Designing a nanobody against the ribosome assembly RNA-binding protein YhbY

Target, YhbY from Spirochaetota: METLKASDKKKLKQISHGMQPVIMLGKNGLTDALIKALKIELENHEVVKVRFQKFQDEKNDMIEGLASMTESTIIKIIGNVAVLYKKSSDPEKNIL

Starting nanobody, numbered sequentially along the chain: EVQLVESGGGLVQAGGSLRLSCVASGITLDSRFHAWYRQPPGNERDWVATIGKRLIYYADSVKGRFTVSRDNAKNTLYLQMNSLEPEDTATYYCWDTLERIWGQGTLVTVSS

This is the structural model for those sequences.
């Protein structure tokens, strides 16, 4: 749909800097429960940090899978943390 | 120009099978993450399945009934749908995660 501008990505990276990961990818991988939780967090907060504690060799594939499953955009990947963004359907929650 | 074109939809009785195709142009499907989504009449678009480089994921509602695959020689993504149920009735869309583009959709109607 919409492509994020470079300035928007920079703003999102800045917003994410002080955030704590609220979604943890554990030994069970990408489960429906995890995806549902991530969708809720994206709808409520638009920017979500996901920490990966397993599957280090598959990390990039798992991150791309998460984006695909939630229709979200990968903003940043550093170490075992990925930052995802999706515009909320609730205008009161929009941060851009 | 990047395009995704879905086909293979139609009317089928419950318990039946259909195979959907998504032909890509302007991009190469291999090694990329692609998804099938569906939009039931009057409802929001819902995730169905995702295929990436090594990993394939399915929504719980379709596990064991649907299979996604890719034919790199034809630059085509497939969704094999078996044991169809009336709740599978929807317009099915192909989605490219990186380009963030959708196809036109193909309608699947499952009658009881």
């Amino acid at each position: 749909m919409e492509t994020l501008k470079a300035s928007d990505k920079k703003k999102l990276k800045q917003i994410s800097h002080g955030m704590q990961p609220v979604i943890m990818l554990g030994k069970n991988g990408l489960t429906d429960a995890l995806i549902k939780a991530l969708k809720i967090e994206l709808e409520n907060h638009e920017v979500v940090k996901v920490r990966f504690q397993k599957f280090q060799d598959e990390k990039n594939d798992m991150i791309e899978g998460l984006a695909s499953m939630t229709e979200s955009t990968i903003i940043k990947i550093i170490g075992n943390v990925a930052v995802l963004y999706k515009k909320s359907s609730d205008p009161e929650k929009n941060i851009l | 120009e990047v395009q995704l074109v879905e086909s293979g939809g139609g009317l089928v009785q419950a318990g039946g099978s259909l195979r959907l195709s998504c032909v890509a142009s302007g991009i190469t499907l291999d090694s990329r993450f692609h998804a099938w989504y569906r939009q039931p009449p009057g409802n929001e678009r819902d995730w169905v399945a995702t295929i990436g480089k090594r990993l394939i994921y399915y929504a719980d509602s379709v596990k064991g009934r649907f299979t996604v695959s890719r034919d790199n020689a034809k630059n085509t993504l497939y969704l094999q749908m078996n044991s169809l149920e009336p709740e599978d009735t929807a317009t099915y869309y192909c989605w490219d995660t990186l380009e963030r583009i959708w196809g036109q959709g193909t309608l699947v109607t499952v009658s009881s």

All structures and binding effects here are inferred by computation, not observed.

Mutant 1. T97G removes a small polar side chain from the binder's CDR3. The starting design cannot be placed reliably on the target, so the threonine's contacts are unknown. Carrying T97G, the binder is predicted to attach less firmly. The mutant cannot be placed either, so no contact explains the loss. The starting design remains the current lead.

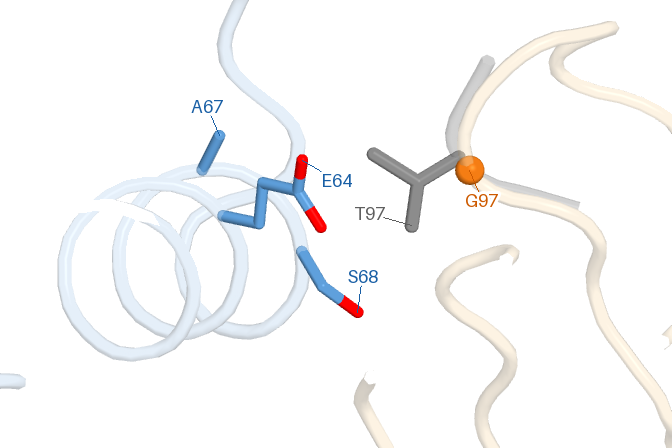
T97G beside target E64, A67 and S68, with the old side chain gray, the new one orange and target residues blue. Each close-up shows one of several predicted models, with close polar atoms joined by dashes; some don't hold up in repeat predictions, and the text doesn't count them.

Mutant 2. S31N+K53R+L98K changes CDR1, CDR2 and CDR3 respectively, again at positions with unknown contacts. Relative to the current lead, the combination is predicted to favor complex formation, and it is carried forward. A credible binding geometry emerges: binder R53 lies against target D61 and forms salt bridges with D61 and E64, while binder N31 and K98 make no consistent contact. Arginine's broad, positive tip suits two neighboring carboxylates, but no substitution can be credited alone.

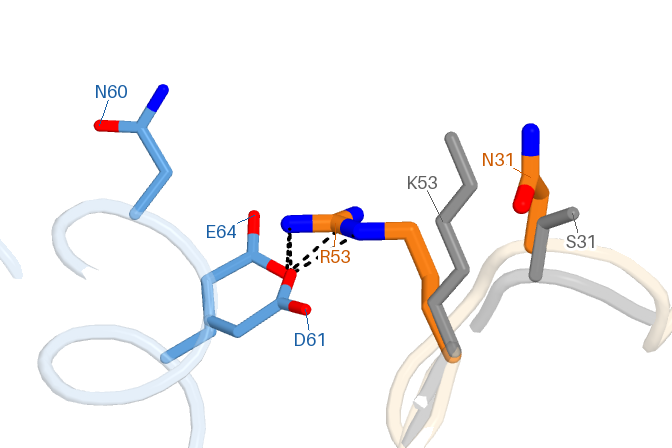
K53R and S31N with target N60, D61 and E64.

Mutant 3. Y57W+T97H+K98A replaces a CDR2 tyrosine resting on target L30 and M69, a CDR3 threonine against target A67 and S68, and a lysine with no regular partner. The modelled interface is likely worse than the current lead's, so the set is dropped. The binder loses its well-defined placement. Histidine may crowd the target helix, although any of the three could be responsible.

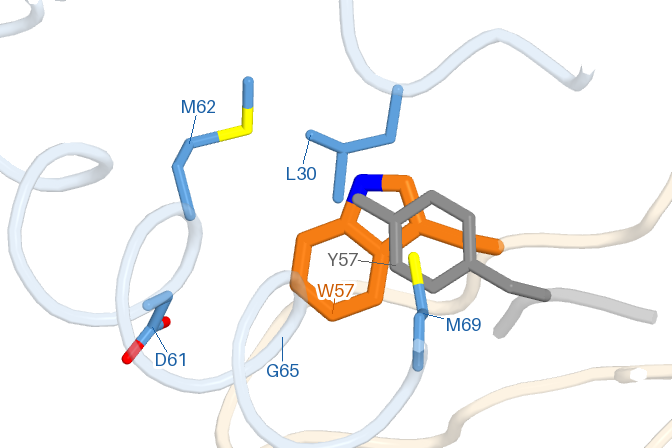
Y57W with target L30, D61, M62, G65 and M69.

Mutant 4. F33L+Y57V trades two aromatic rings for smaller aliphatic groups. Binder F33, in CDR1, covers target D61, E64 and G65, while binder Y57 meets target L30 and M69. Predicted affinity falls sharply, and the current lead stands. No reliable complex emerges, possibly because the smaller side chains cover too little of the helix.

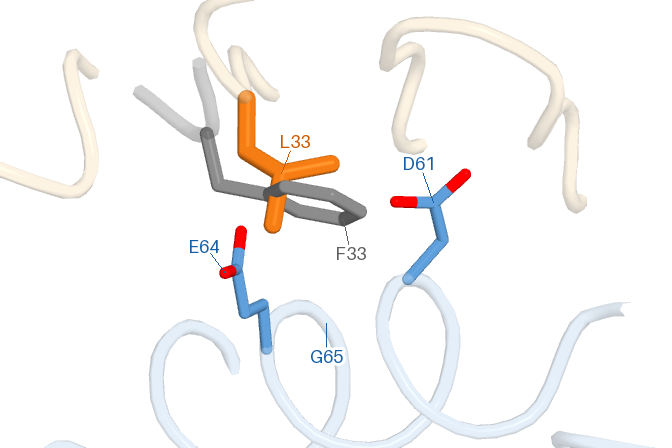
F33L with target D61, E64 and G65.

Mutant 5. R54K exchanges a CDR2 arginine that only grazes target D57, E58 and D61. In this model, it appears to leave the binder about as good at binding, and arginine stays. The lysine finds no lasting partner, but it keeps the positive charge, and there is probably little contact to lose.

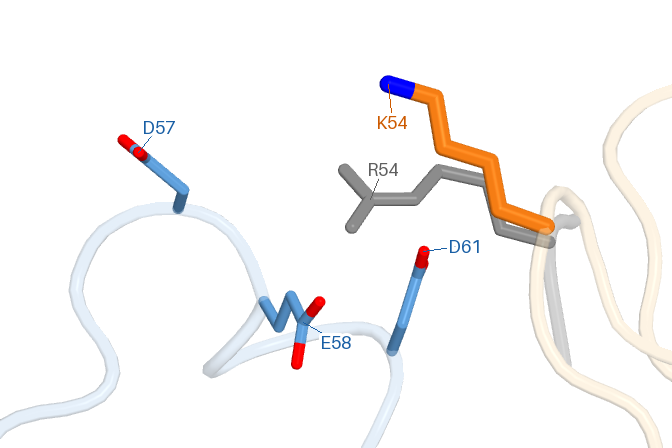
R54K with target D57, E58 and D61.

Mutant 6. Y57W+R100Q enlarges the ring on target L30 and M69 and replaces a CDR3 arginine that hydrogen-bonds to target T73 and the backbone of E71 and S72. The variant is expected to bind more strongly and becomes the current lead. Binder W57 keeps both contacts and adds target M62 and G65, while binder Q100 retains the bonds to target S72 and T73. Wider hydrophobic coverage is a plausible reason, though neither substitution is isolated. Mutant 3 also contains Y57W, so the accompanying substitutions evidently matter.

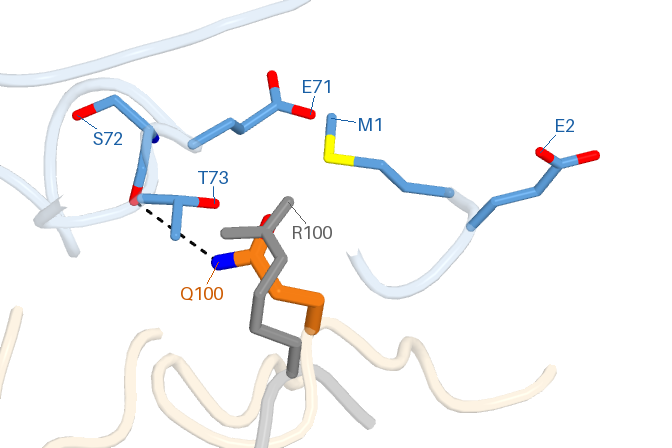
R100Q with target M1, E2, E71, S72 and T73.

Mutant 7. E99K reverses the charge of a CDR3 residue that brushes target T3. Carrying it, the binder is predicted to attach about as firmly, and it is not kept. Lysine makes the same marginal contact, suggesting that charge matters little at this edge.

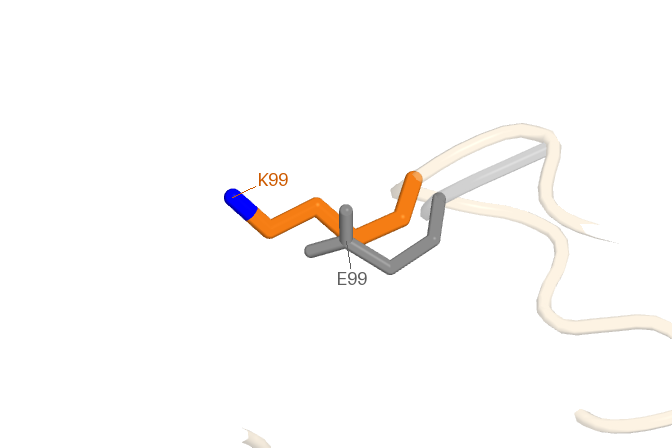
E99K, with no target residue near enough to draw.

Mutant 8. F33W+T50P+T97Y alters the ring over target D61, E64 and G65, plus two threonines. Binder T50, in CDR2, and T97 both touch and hydrogen-bond to target S68, and T97 also meets target A67. Relative to the current lead, the set seems to strongly disfavor the modelled complex and is discarded. No dependable placement remains. Larger rings may not fit, and proline removes a hydroxyl while constraining the backbone, but these effects cannot be separated.

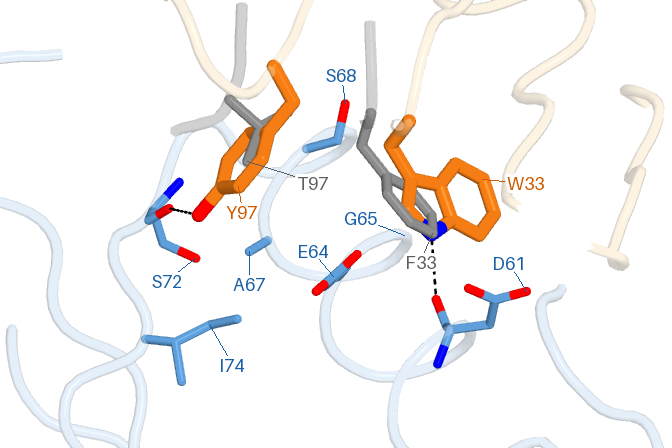
F33W and T97Y with target D61, E64, G65, A67, S68, S72 and I74.

Mutant 9. R54F+L55K+T97R changes the threonine on target A67 and S68 and two CDR2 residues. Binder R54 skims target E58 and D61, and binder L55 skims target E58 and M62. The predicted interface is far worse, so the current lead stays. The new contacts are uncertain. Every replacement tried for binder T97 occurs in a poorer mutant, hinting that its compact shape matters.

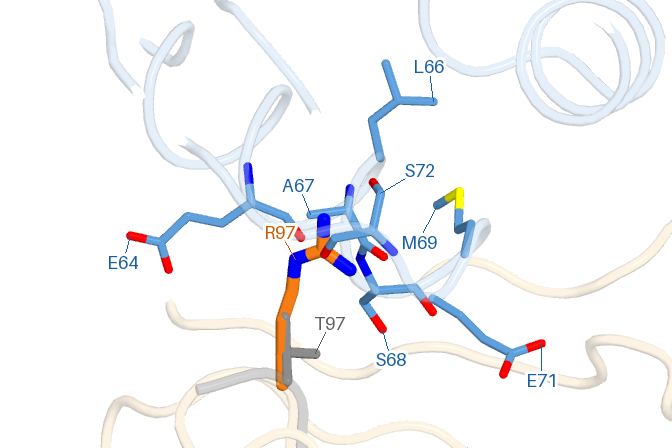
T97R, overlaid on the earlier design's pose, with target E64, L66, A67, S68, M69, E71 and S72.

Mutant 10. F33W+R54N+L55F enlarges the ring on target D61, E64 and G65 and replaces the CDR2 pair lightly touching target E58, D61 and M62. With these changes, computed affinity drops steeply, and none is retained. The binder has no clear docking position. Crowding by tryptophan and lost positive charge near an acidic patch are both possible causes.

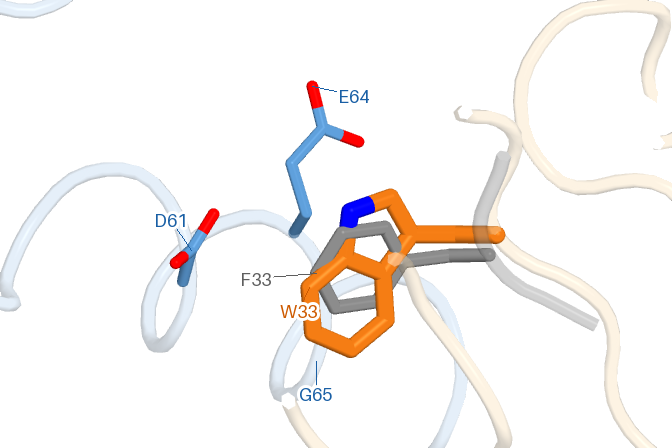
F33W with target D61, E64 and G65.

Mutant 11. L55R replaces the CDR2 leucine at the fringe of target E58 and M62. In this model, it appears to leave the binder better at binding, and it joins the current lead. Arginine touches the same residues just as lightly, so direct contacts do not explain the gain. Longer-range attraction to the target's acidic patch may contribute.

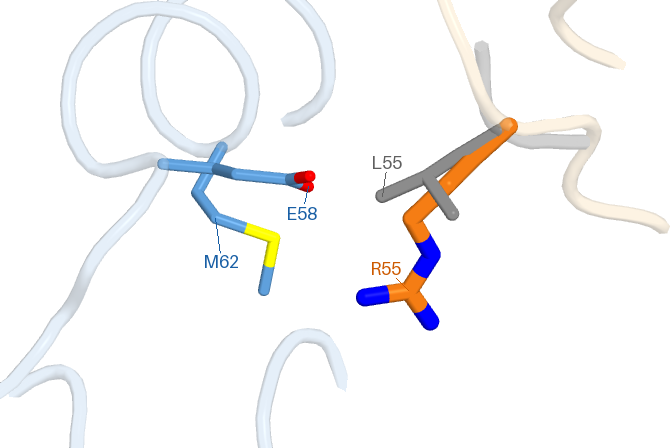
L55R with target E58 and M62.

Mutant 12. T50P+W95F+I101V changes the threonine bonded to target S68 and two CDR3 residues: W95, which rests on target E71, and I101, which grazes target M1. The variant is expected to bind less strongly and is set aside. Binder P50 contacts target S68 and M69 without the hydrogen bond, and binder F95 and V101 have no stable partners. Binder Y37 loses its bonds to the backbone of target M69 and E71, and binder D46 nears the like-charged target E71. Binder R53 and R54 gain backbone hydrogen bonds to target D61, but R54 loses its salt bridge there. The losses plausibly outweigh the gains.

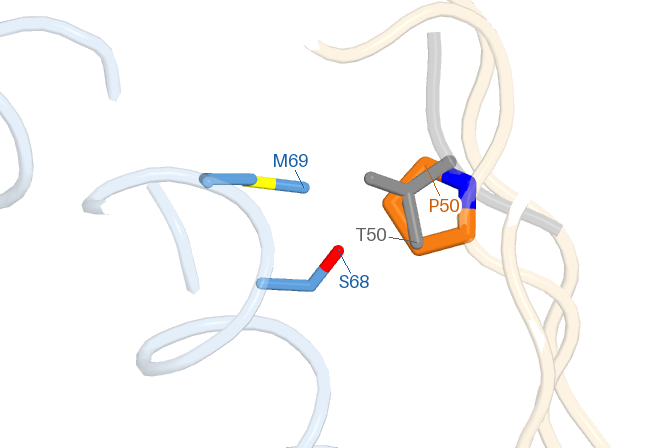
T50P with target S68 and M69.

Mutant 13. F33Y+A35G, both in CDR1, adds a hydroxyl to the ring on target D61, E64 and G65 and removes a methyl that just reaches target S68. Carrying both, the binder is predicted to attach far less firmly, and neither is kept. Binder Y33 hydrogen-bonds to target D61 but leaves G65, while binder G35 stays marginal. Binder R54 gains a bond to target D57's backbone, and binder W95 meets target M1. However, binder R53 loses its salt bridge with target E64, and binder Y37 its bond to target E71's backbone, which may cost more.

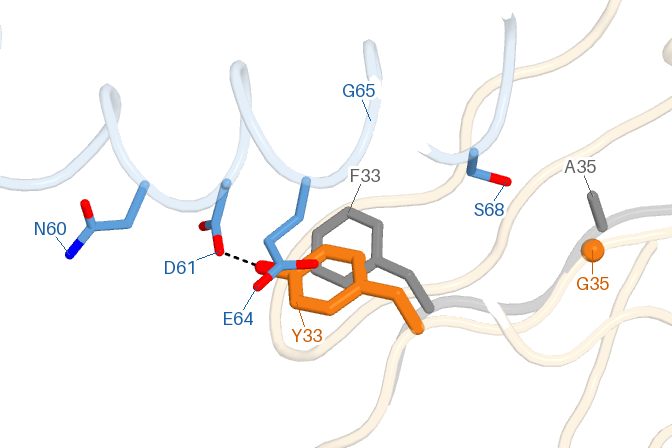
F33Y and A35G with target N60, D61, E64, G65 and S68.

Mutant 14. F33Y alone modifies the same ring over target D61, E64 and G65. Relative to the current lead, it is predicted to disfavor complex formation, so phenylalanine stays. Tyrosine again bonds to target D61 and leaves G65, and binder R53 again loses target E64. The new hydrogen bond apparently does not repay what it disrupts. The milder decline suggests that A35G adds its own penalty in mutant 13.

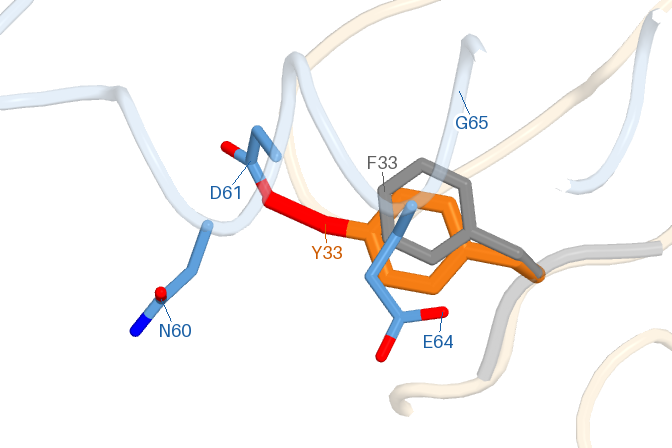
F33Y with target N60, D61, E64 and G65.

Mutant 15. H34L replaces a CDR1 histidine in faint contact with target S68. The modelled interface is likely better than the current lead's, and the substitution is adopted. Leucine's contact is equally faint and offers no explanation. It may instead help support the loop carrying binder F33.

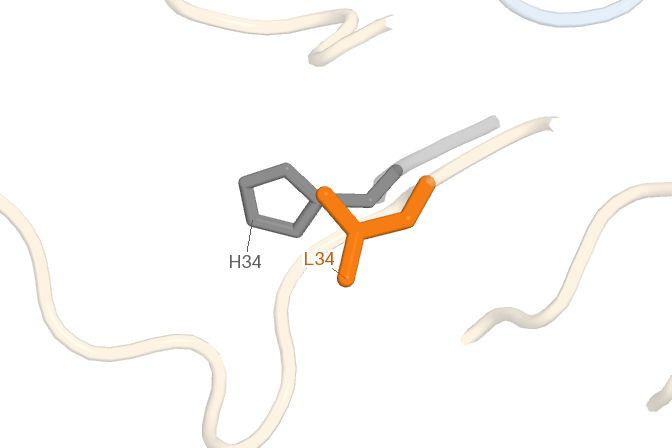
H34L, with no target residue near enough to draw.

Mutant 16. F33L+R54N+W57G removes the ring on target D61, E64 and G65, an arginine now salt-bridged to target D61, and the ring on target L30, G65 and M69. Predicted affinity falls a long way, and the current lead is unchanged. No trustworthy binding geometry remains, plausibly because both aromatic contacts and a charge pair go at once.

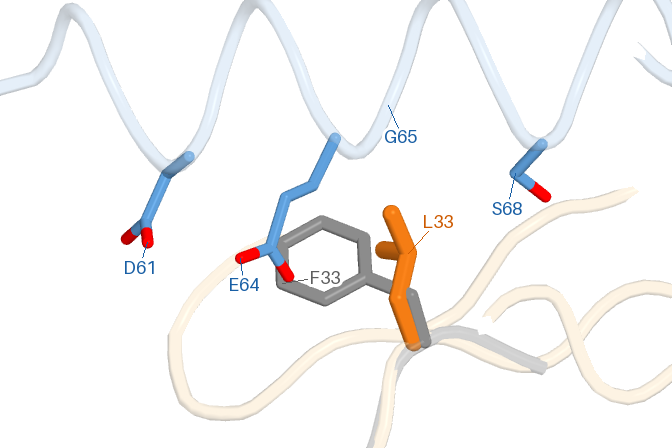
F33L, overlaid on the earlier design's pose, with target D61, E64, G65 and S68.

The best design carries S31N+H34L+K53R+L55R+Y57W+L98K+R100Q. It is predicted to bind far better than the start, with moderate confidence in its interface.

Final sequence: EVQLVESGGGLVQAGGSLRLSCVASGITLDNRFLAWYRQPPGNERDWVATIGRRRIWYADSVKGRFTVSRDNAKNTLYLQMNSLEPEDTATYYCWDTKEQIWGQGTLVTVSS

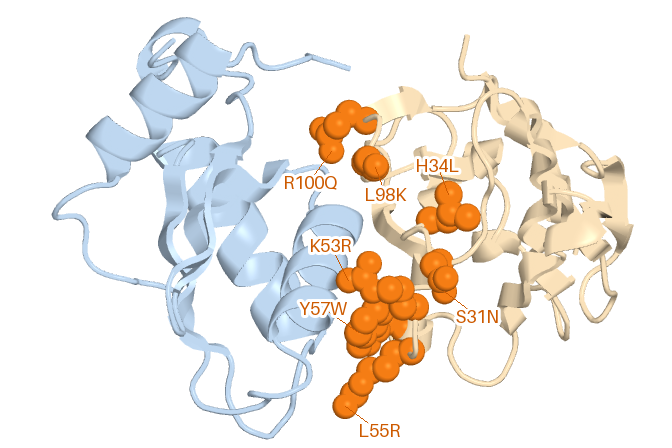
The final complex, with the target pale blue, the binder pale orange and side chains that differ from the start as orange spheres.

Against this target, the predictions favor a binder that covers the helix around target D61 to M69 and complements the nearby acids. Binder arginines at 53, 54 and 55 pair with target E58, D61 and E64. Phenylalanine at binder 33 lies over target G65, while binder W57 and framework W47 cover the hydrophobic patch of target L30, I35 and M69. Compact threonines at binder 50 and 97 suit target S68. Binder Y37, W95 and W102 surround target E71, which forms a salt bridge with binder R45, and binder Q100 hydrogen-bonds to target S72's backbone. Leucine is favored at binder 34 despite minimal contact.

The predictions argue against tyrosine at binder 33, glycine at 97 and probably glycine at 35. With less certainty, because the substitutions come in groups, they also discourage resizing F33, shrinking the aromatics at 57 or 95, proline at 50, bulky residues at 97 and removing the positive charge at 54.